# Design review: a minibinder against a putative 3-methyladenine DNA glycosylase

The surface that the binder covered on this putative 3-methyladenine DNA glycosylase was assembled from strands, loops and helices. It combined a patch of tyrosine, methionine and isoleucine side chains with a glycine-rich helix start and several arginines and lysines.

Target sequence: MKLLSENFFARDTVAVARDLLGKVVMVNGCSARVVETEAYKQDKASHAYKKTERSLLMYDTYGYVYVYLIYGMYWCLNFTTEKKGVGAVLIRAVEPLSGIEEMKKRRKEEIIATNLCSGPGKVCMALGIDKRLNGLKIGNEVKLFEDNYLVKEIRKSSRIGIKEAQHLPWRFFVEGNKFVSRG

Starting binder, 68 residues: SEMLDEVREILRTEGNPEEARERAAKVAYRYKSAQSDYKNDENDYVDLVAEKLATFKTDEEIIKFLAR

The predicted pose of the binder on its target:
């Protein structure tokens, strides 16, 4: 497996969102394959529609971990993009590869593998991702790898759970993959 | 609160514990998403909340958790 550098993220957010499909994330002794992503730029559905303390990390950074709490309940994992500009890719679902027993401990023992990480909150709960990773550069605590995994077909749709900018087809997932969130 | 009143009624009247937890989680999603800057996946929230509610032994624990 080949380690990805921050330069992988120094590109258009939509391109990164598509290219992250099939990549392997490693964090907290677990590994998982990215199967569903969403791109957020400076559109009305994005945290970065307005520049705030929360969204500041999305501005002019790339290859940084961006983690935030939603509904007071769960975390969402993103990676910042674009060398000069505004962007981040949300990781919506992953296929568990290793550390599955630890993931089940963070979720529940009887959970089936296809439900461990089939949603953005589930990804973070299973992988043990929280605010401590926010603002860190990839390569140490959070690593991304490519291997010989073949993504045969990418499907796209509007992003899930947004009220604004629904015309943008910025949700991407691996066609036919059992581990996607399917909303 | 209105959310907690709806949850109390579900816990009182729904005989299937798994169904009660799912319904309670859906009620919580409805109120919290209406107050949020952002919406996300209802199914993601409901599944995680229902899983958490299943770890409690009493209705009081459930109400206390959802009141946060």
């Amino acid at each position: 497996m080949k380690l990805l550098s921050e330069n992988f993220f120094a590109r258009d957010t939509v391109a990164v969102a598509r290219d992250l499909l099939g990549k392997v994330v490693m964090v907290n002794g677990c590994s998982a394959r990215v199967v569903e992503t969403e791109a957020y730029k400076q559109d009305k559905a994005s945290h970065a529609y307005k520049k705030t303390e929360r969204s500041l990390l999305m501005y002019d950074t790339y290859g940084y971990v961006y983690v935030y709490l939603i509904y007071g309940m769960y975390w969402c994992l993103n990676f910042t993009t674009e060398k000069k500009g505004v962007g981040a890719v949300l990781i919506r679902a992953v296929e568990p590869l290793s550390g599955i027993e630890e993931m089940k401990k963070r979720r529940k023992e009887e959970i089936i593998a296809t439900n461990l990480c089939s949603g953005p909150g589930k990804v973070c709960m299973a992988l043990g991702i929280d605010k401590r990773l926010n603002g860190l550069k990839i390569g140490n605590e959070v690593k991304l790898f490519e291997d010989n995994y073949l993504v045969k077909e990418i499907r796209k749709s509007s992003r899930i759970g947004i009220k604004e900018a629904q015309h943008l087809p910025w949700r991407f997932f691996v066609e036919g993959n059992k581990f996607v969130s399917r909303g | 609160s209105e959310m907690l009143d709806e949850v109390r009624e579900i816990l009182r009247t729904e005989g299937n514990p798994e169904e009660a937890r799912e319904r309670a989680a859906k009620v919580a999603y409805r109120y919290k998403s209406a107050q949020s800057d952002y919406k996300n996946d209802e199914n993601d929230y409901v599944d995680l909340v229902a899983e958490k509610l299943a770890t409690f032994k009493t209705d009081e624990e459930i109400i206390k958790f959802l009141a946060r």

Helix 2 of the binder lay against target Y71, and the following loop reached target H47, R92 and K163. Helix 3 ran across target M73, Y74, G119 to K122 and R107, while helix 4 touched target M73.

The structures and effects on binding described here were all inferred by computation, and none was observed in an experiment. Each mutant was compared with the parent, meaning the best design up to that point.

## The binder loop and the start of helix 3

N43Q lengthened an amide side chain in helix 3 that had only grazed target R182. The calculation had no real preference between mutant and parent, so the parent was kept. Q43 made no lasting contact with the target, which suggested that neither amide contributed much there.

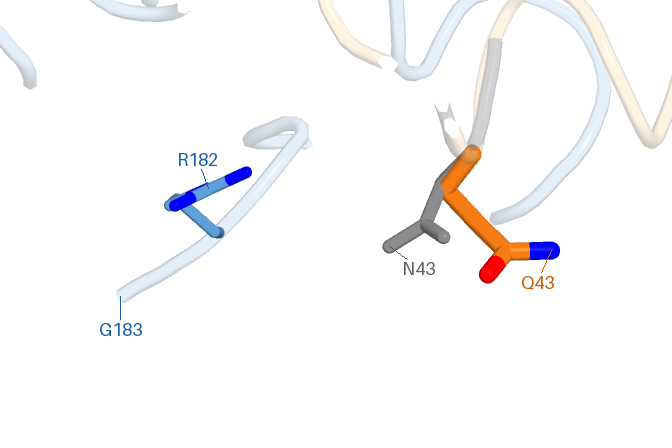
Binder substitution N43Q near target R182 and G183, with the old side chain in gray, the new one in orange and target residues in blue. Here and below, any dashes link polar atoms that lie close in one sampled model; the text goes by what most predictions agree on, which may be fewer bonds.

N40A shortened a loop residue that had rested on target I70 and Y71 and made a backbone hydrogen bond to Y71. This mutant was favored by the calculation and became the parent. A40 kept both the hydrogen bond and the packing with Y71, while binder S33 and S36 gained backbone hydrogen bonds to target K163. The smaller side chain may have let the loop settle more comfortably against the target.

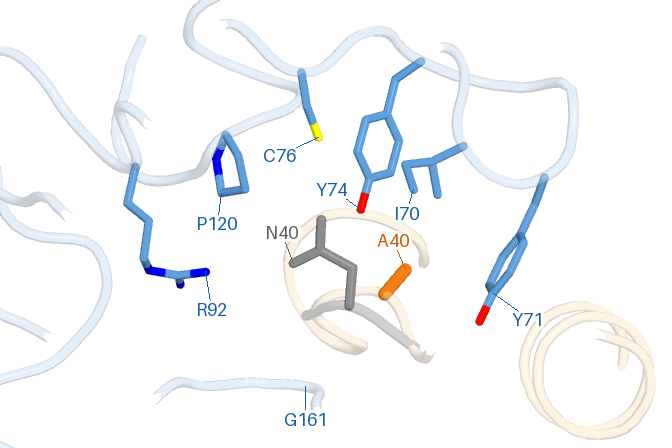
Binder substitution N40A among target I70, Y71, Y74 and G161.

K32M, D41N and D47M together replaced three charged binder residues. K32 in helix 2 had leaned on target Y71. D41 in the loop had formed salt bridges with target R92 and R182 and touched I160, and D47 in helix 3 had paired with target K122. By the model, the mutant was far less likely to bind, and it was dropped. It could not be placed reliably on the target, so there were no new contacts to interpret. Removing carboxylates that faced basic residues was a plausible cause, although no single substitution could be blamed.

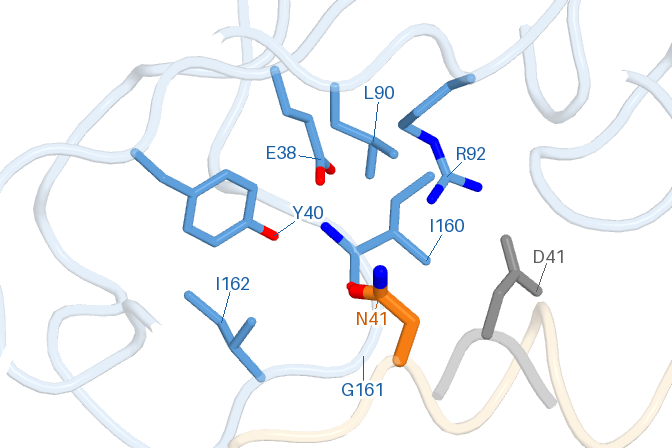
Binder substitution D41N, with target Y40, R92, I160 and I162 among the residues drawn.

Another mutant combined A24M, Y38E and A40I. Binder A24 in helix 2 had no stable contact with the target, and A40 lay against target Y71. Binder Y38 had touched target H47, R54 and I70, with a hydrogen bond to R54 and a backbone hydrogen bond to Y71. The calculation strongly disfavored the combination, and the parent stayed.

M24 remained out of contact, E38 made a salt bridge with target R54 and a hydrogen bond to H47, and I40 pressed on target I70, Y71 and Y74. Elsewhere, binder D41 lost its salt bridge to target R92, and binder S33 and S36 lost their backbone bonds to target K163. A branched side chain at position 40 may have displaced the loop, but an effect of M24 on the binder's fold could not be excluded.

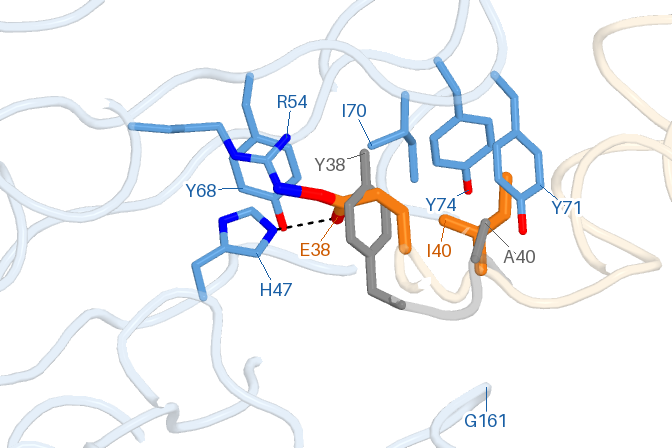
Binder substitutions Y38E and A40I beside target H47, R54, I70, Y71 and Y74.

D41L came with Y45F and R68E. Binder D41 had paired with target R92 and R182, Y45 in helix 3 had covered target Y71, M73 and Y74, and the terminal R68 had just brushed target G72. The model rated this mutant much less likely to bind, and it was not kept. L41 touched target I160 and R182 but could form no salt bridge, F45 kept the tyrosine's partners, and E68 made no persistent contact. Binder S33, S36 and K39 also lost contacts with target K163. Placing a hydrocarbon where an acid had met arginines seemed the likeliest cost, though that change was not tested alone.

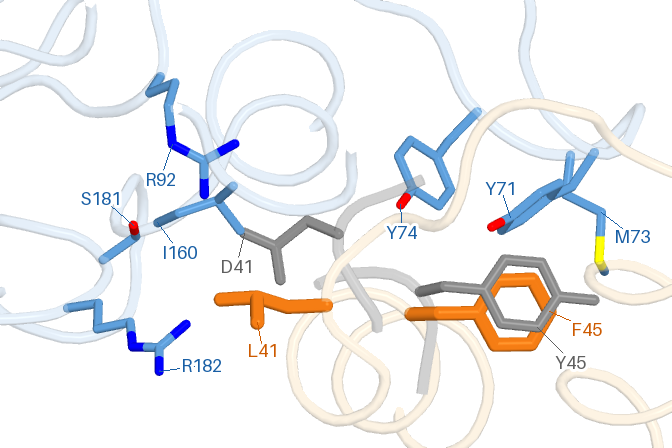
Binder substitutions D41L and Y45F with target R92, I160, R182, Y71, M73 and Y74.

Y38E was then made by itself, replacing the loop tyrosine that lay against target H47, R54 and I70. The calculation favored it, and it joined N40A in the parent. E38 formed a salt bridge with target R54 and a hydrogen bond to H47, while retaining the contact with I70 and the backbone bond to Y71. Neighboring binder K39 moved from target G161 and K163 toward target Y40. An acid probably complemented the arginine and histidine better than a phenol had. The result also pointed to A24M, A40I or their combination with E38 as the trouble in the earlier triple mutant.

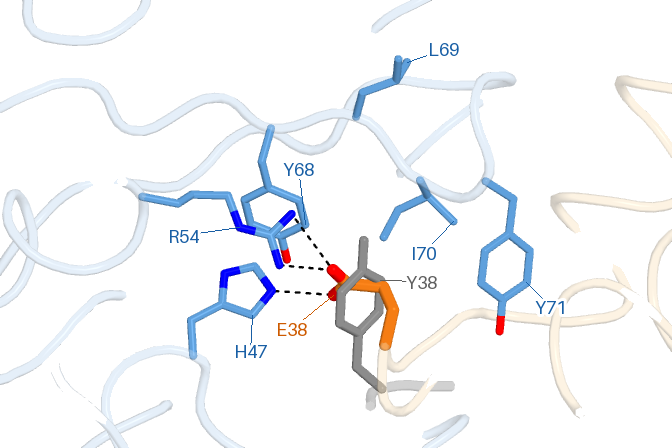
Binder substitution Y38E facing target H47, R54, I70 and Y71.

## The flanks at target K163 and R107

S33K put a long, basic side chain in place of a helix 2 serine that touched target Y71. Predicted binding was essentially unchanged, and the parent kept its serine. K33 lay along target K163 and made a backbone hydrogen bond to it. Binder D37 gained a salt bridge to the same lysine, and binder D44 gained contact with target Y74. These additions brought no evident benefit, and the contacts did not explain why.

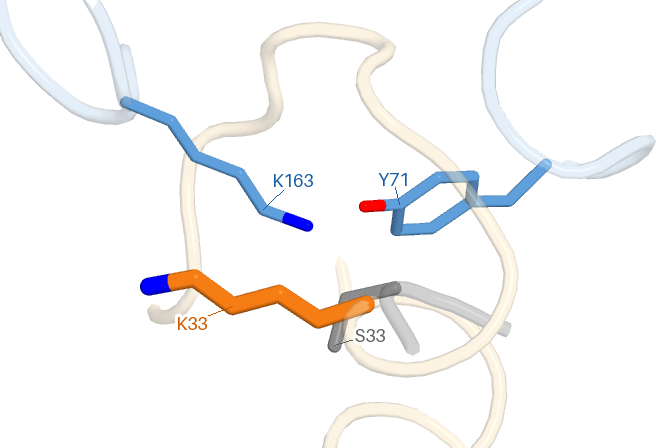
Binder substitution S33K with target Y71 and K163.

S33W, K39T and E51Q altered both flanks at once. Binder S33 had touched target Y71, while K39 had rested on target Y40 and I162 and hydrogen-bonded to Y68. Binder E51 in helix 3 had formed a salt bridge with target R107 and touched K108. The mutant was about as likely to bind as the parent, by the model, and was not adopted.

W33 spread over target G161, I162 and K163, T39 hydrogen-bonded to the backbone of G161, and Q51 hydrogen-bonded to target R107, including its backbone. Those bonds may have stood in for the salt bridge, or gains on one flank may have offset losses on the other.

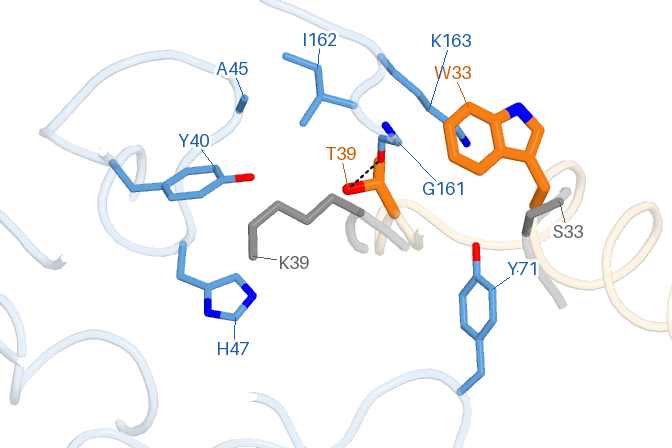
Binder substitutions K39T and S33W near target Y40, Y71, G161, I162 and K163.

E51K reversed the charge of the binder glutamate that faced target R107 and K108. This single substitution was heavily disfavored by the calculation and was discarded. K51 scarcely reached R107, and binder L48 lost its contact with that arginine too. Repulsion between like charges was the likely reason, and a new salt bridge from binder D41 to target R182 evidently did not compensate.

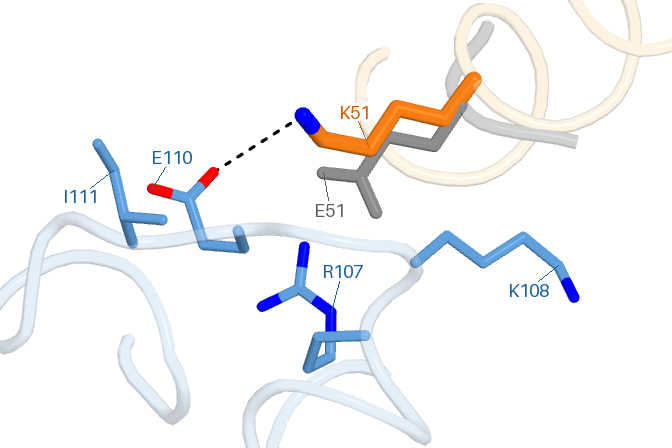
Binder substitution E51K beside target R107, K108, E110 and I111.

## Target Y71 and the helix start at P120

A40F, D44I and D47E were introduced together. Binder A40 had touched target Y71, and D47 had paired with target K122. Binder D44 in helix 3 had sat against target G119 to G121, hydrogen-bonding to the backbone of G121 and K122. By the model, binding became far less likely, so the parent was retained.

F40 contacted target I70 and Y71 and made a backbone bond with G161, while E47 kept the salt bridge and added a hydrogen bond to target N115. I44 touched target Y74 and G119 but lost the aspartate's hydrogen bonds, and binder Y29 and S33 came away from target Y71. A carboxylate suits the exposed backbone NH groups at the start of a helix, so losing D44 was a reasonable suspect, as was the bulk of F40.

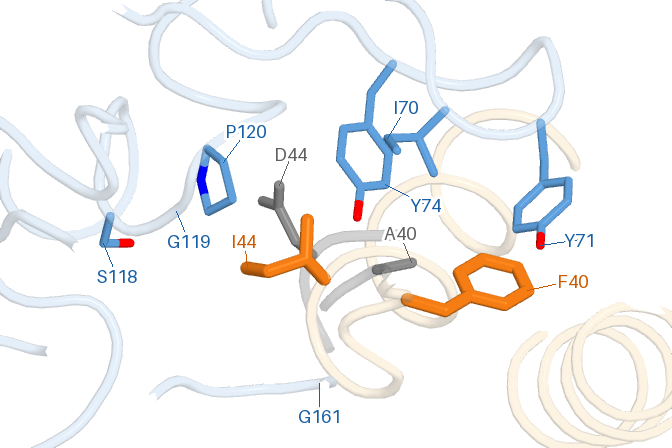
Binder substitutions D44I and A40F with target I70, Y71, Y74, G119, P120 and G161.

A28N, Y29F and K32L all fell in helix 2. Binder A28 had no consistent contact with the target, whereas Y29 and K32 both lay against target Y71. The set was favored by the calculation, and all three substitutions passed into the parent. N28 stayed out of contact, and F29 and L32 still met Y71. Binder K39 gained packing against target H47 and Y68, while binder S33 and E38 gave up some contacts with target Y71 or H47. A less polar surface may have suited the ring of Y71, but the contacts offered no clear explanation and the three effects could not be separated.

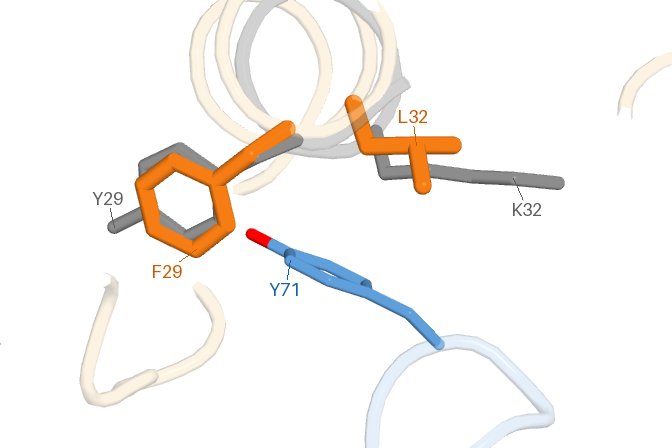
Binder substitutions Y29F and K32L around target Y71.

## Along helix 3 and the adjoining loop

E51D shortened the binder acid that paired with target R107 and touched K108. The calculation neither favored nor disfavored it, and E51 remained. D51 formed salt bridges with both basic residues. Set beside E51K, this suggested that the position was more sensitive to a positive charge than to side-chain length.

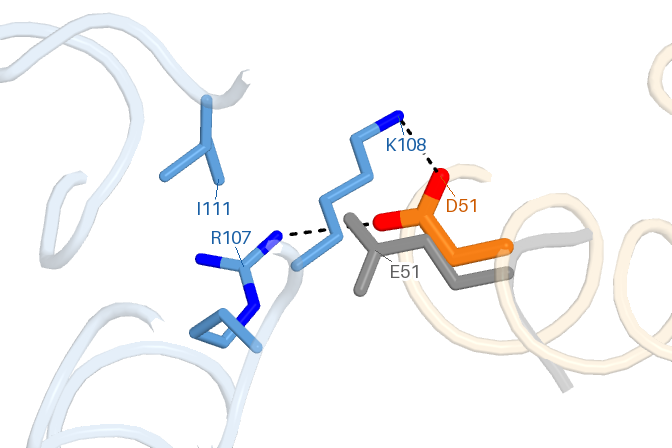
Binder substitution E51D next to target R107, K108 and I111.

D37Q neutralized a loop aspartate that made only glancing contact with target K163. The model found the mutant about equally likely to bind, which left the parent in place. Q37 likewise only skimmed K163. An acid without a close partner apparently contributed little, even near a lysine.

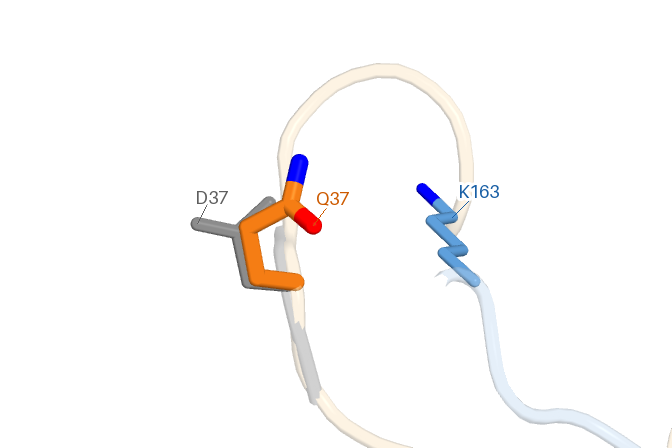
Binder substitution D37Q near target K163.

F29I, D44N and V49F spanned helices 2 and 3. Binder F29 had rested on target Y71, D44 had hydrogen-bonded to the backbone of target G121 and K122, and V49 had touched target M73. The calculation disfavored this mutant by a wide margin, and it was set aside.

I29 still met target Y71, and F49 reached target Y71, M73 and Y74. N44 stayed beside target G119 and P120 without the aspartate's hydrogen bonds, and binder D41 lost its backbone bond to target Y74. An amide of similar size may have been a poor replacement for the charge at the helix start. Crowding by F49 or loss of the ring at position 29 could also have contributed.

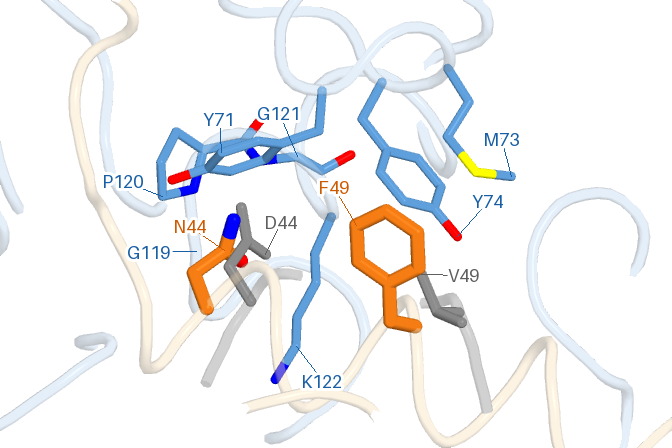
Binder substitutions D44N and V49F against target Y71, M73, Y74 and G119 to K122.

S36W was combined with E51V and R68V. Binder S36 in the loop had touched target Y71 and made a backbone hydrogen bond to K163. Binder E51 had paired with target R107, and R68 had made faint contact with target Y71 to M73. This mutant was less likely to bind, by the model, and was not carried forward. W36 lay on target Y71 and made its backbone bond there instead, V51 touched only target K108, and V68 had no regular partner. Binder E38 also lost its hydrogen bond to target H47. Leaving R107 without a polar partner at position 51 was a plausible cost, consistent with the other variants there, but it was not isolated.

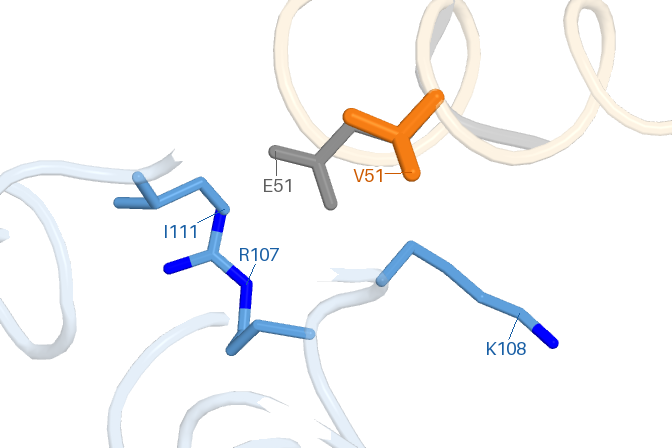
Binder substitution E51V with target R107, K108 and I111.

## The interface as a whole

The best design carried A28N, Y29F, K32L, Y38E and N40A. By the model, it was far more likely to bind than the starting binder, and its interface was predicted with confidence.

Final binder sequence: SEMLDEVREILRTEGNPEEARERAAKVNFRYLSAQSDEKADENDYVDLVAEKLATFKTDEEIIKFLAR

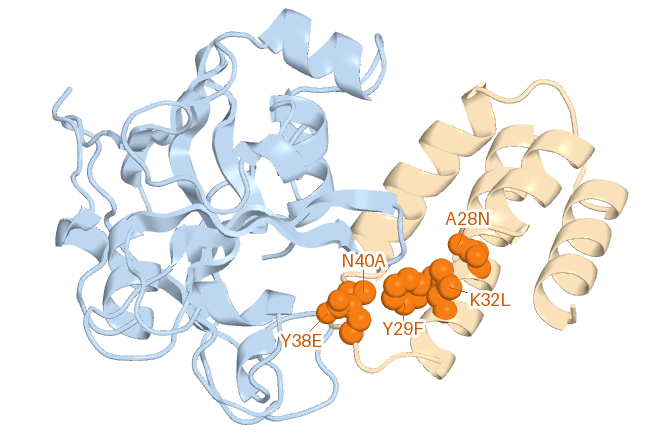
The whole final complex, with the target in pale blue, the binder in pale orange and the side chains that differ from the start as orange spheres.

The predictions favored a binder that covered target Y71, M73 and Y74 with nonpolar and aromatic side chains. Binder F29, L32, Y45, L48 and V49 filled that role, with L48 also reaching target M125, although none of these positions was varied alone. At binder position 40, alanine was preferred to asparagine, and the bulkier isoleucine and phenylalanine appeared only in strongly disfavored combinations.

Around that patch, the predictions favored acids with specific partners: binder E38 at target R54 and H47, D41 at target R92, D44 at the backbone of target G121 and K122, and D47 at target K122. The evidence for positions 41, 44 and 47 came only from combined substitutions. Binder position 51, facing target R107, accepted glutamate or aspartate, and glutamine was tolerated in one combination. Positions 33, 37 and 43 appeared to leave room for variation.

The calculation argued most directly against a positive charge at binder position 51. More tentatively, it argued against a nonpolar residue there, against bulk at position 40, and against removing the carboxylates at positions 41 and 44.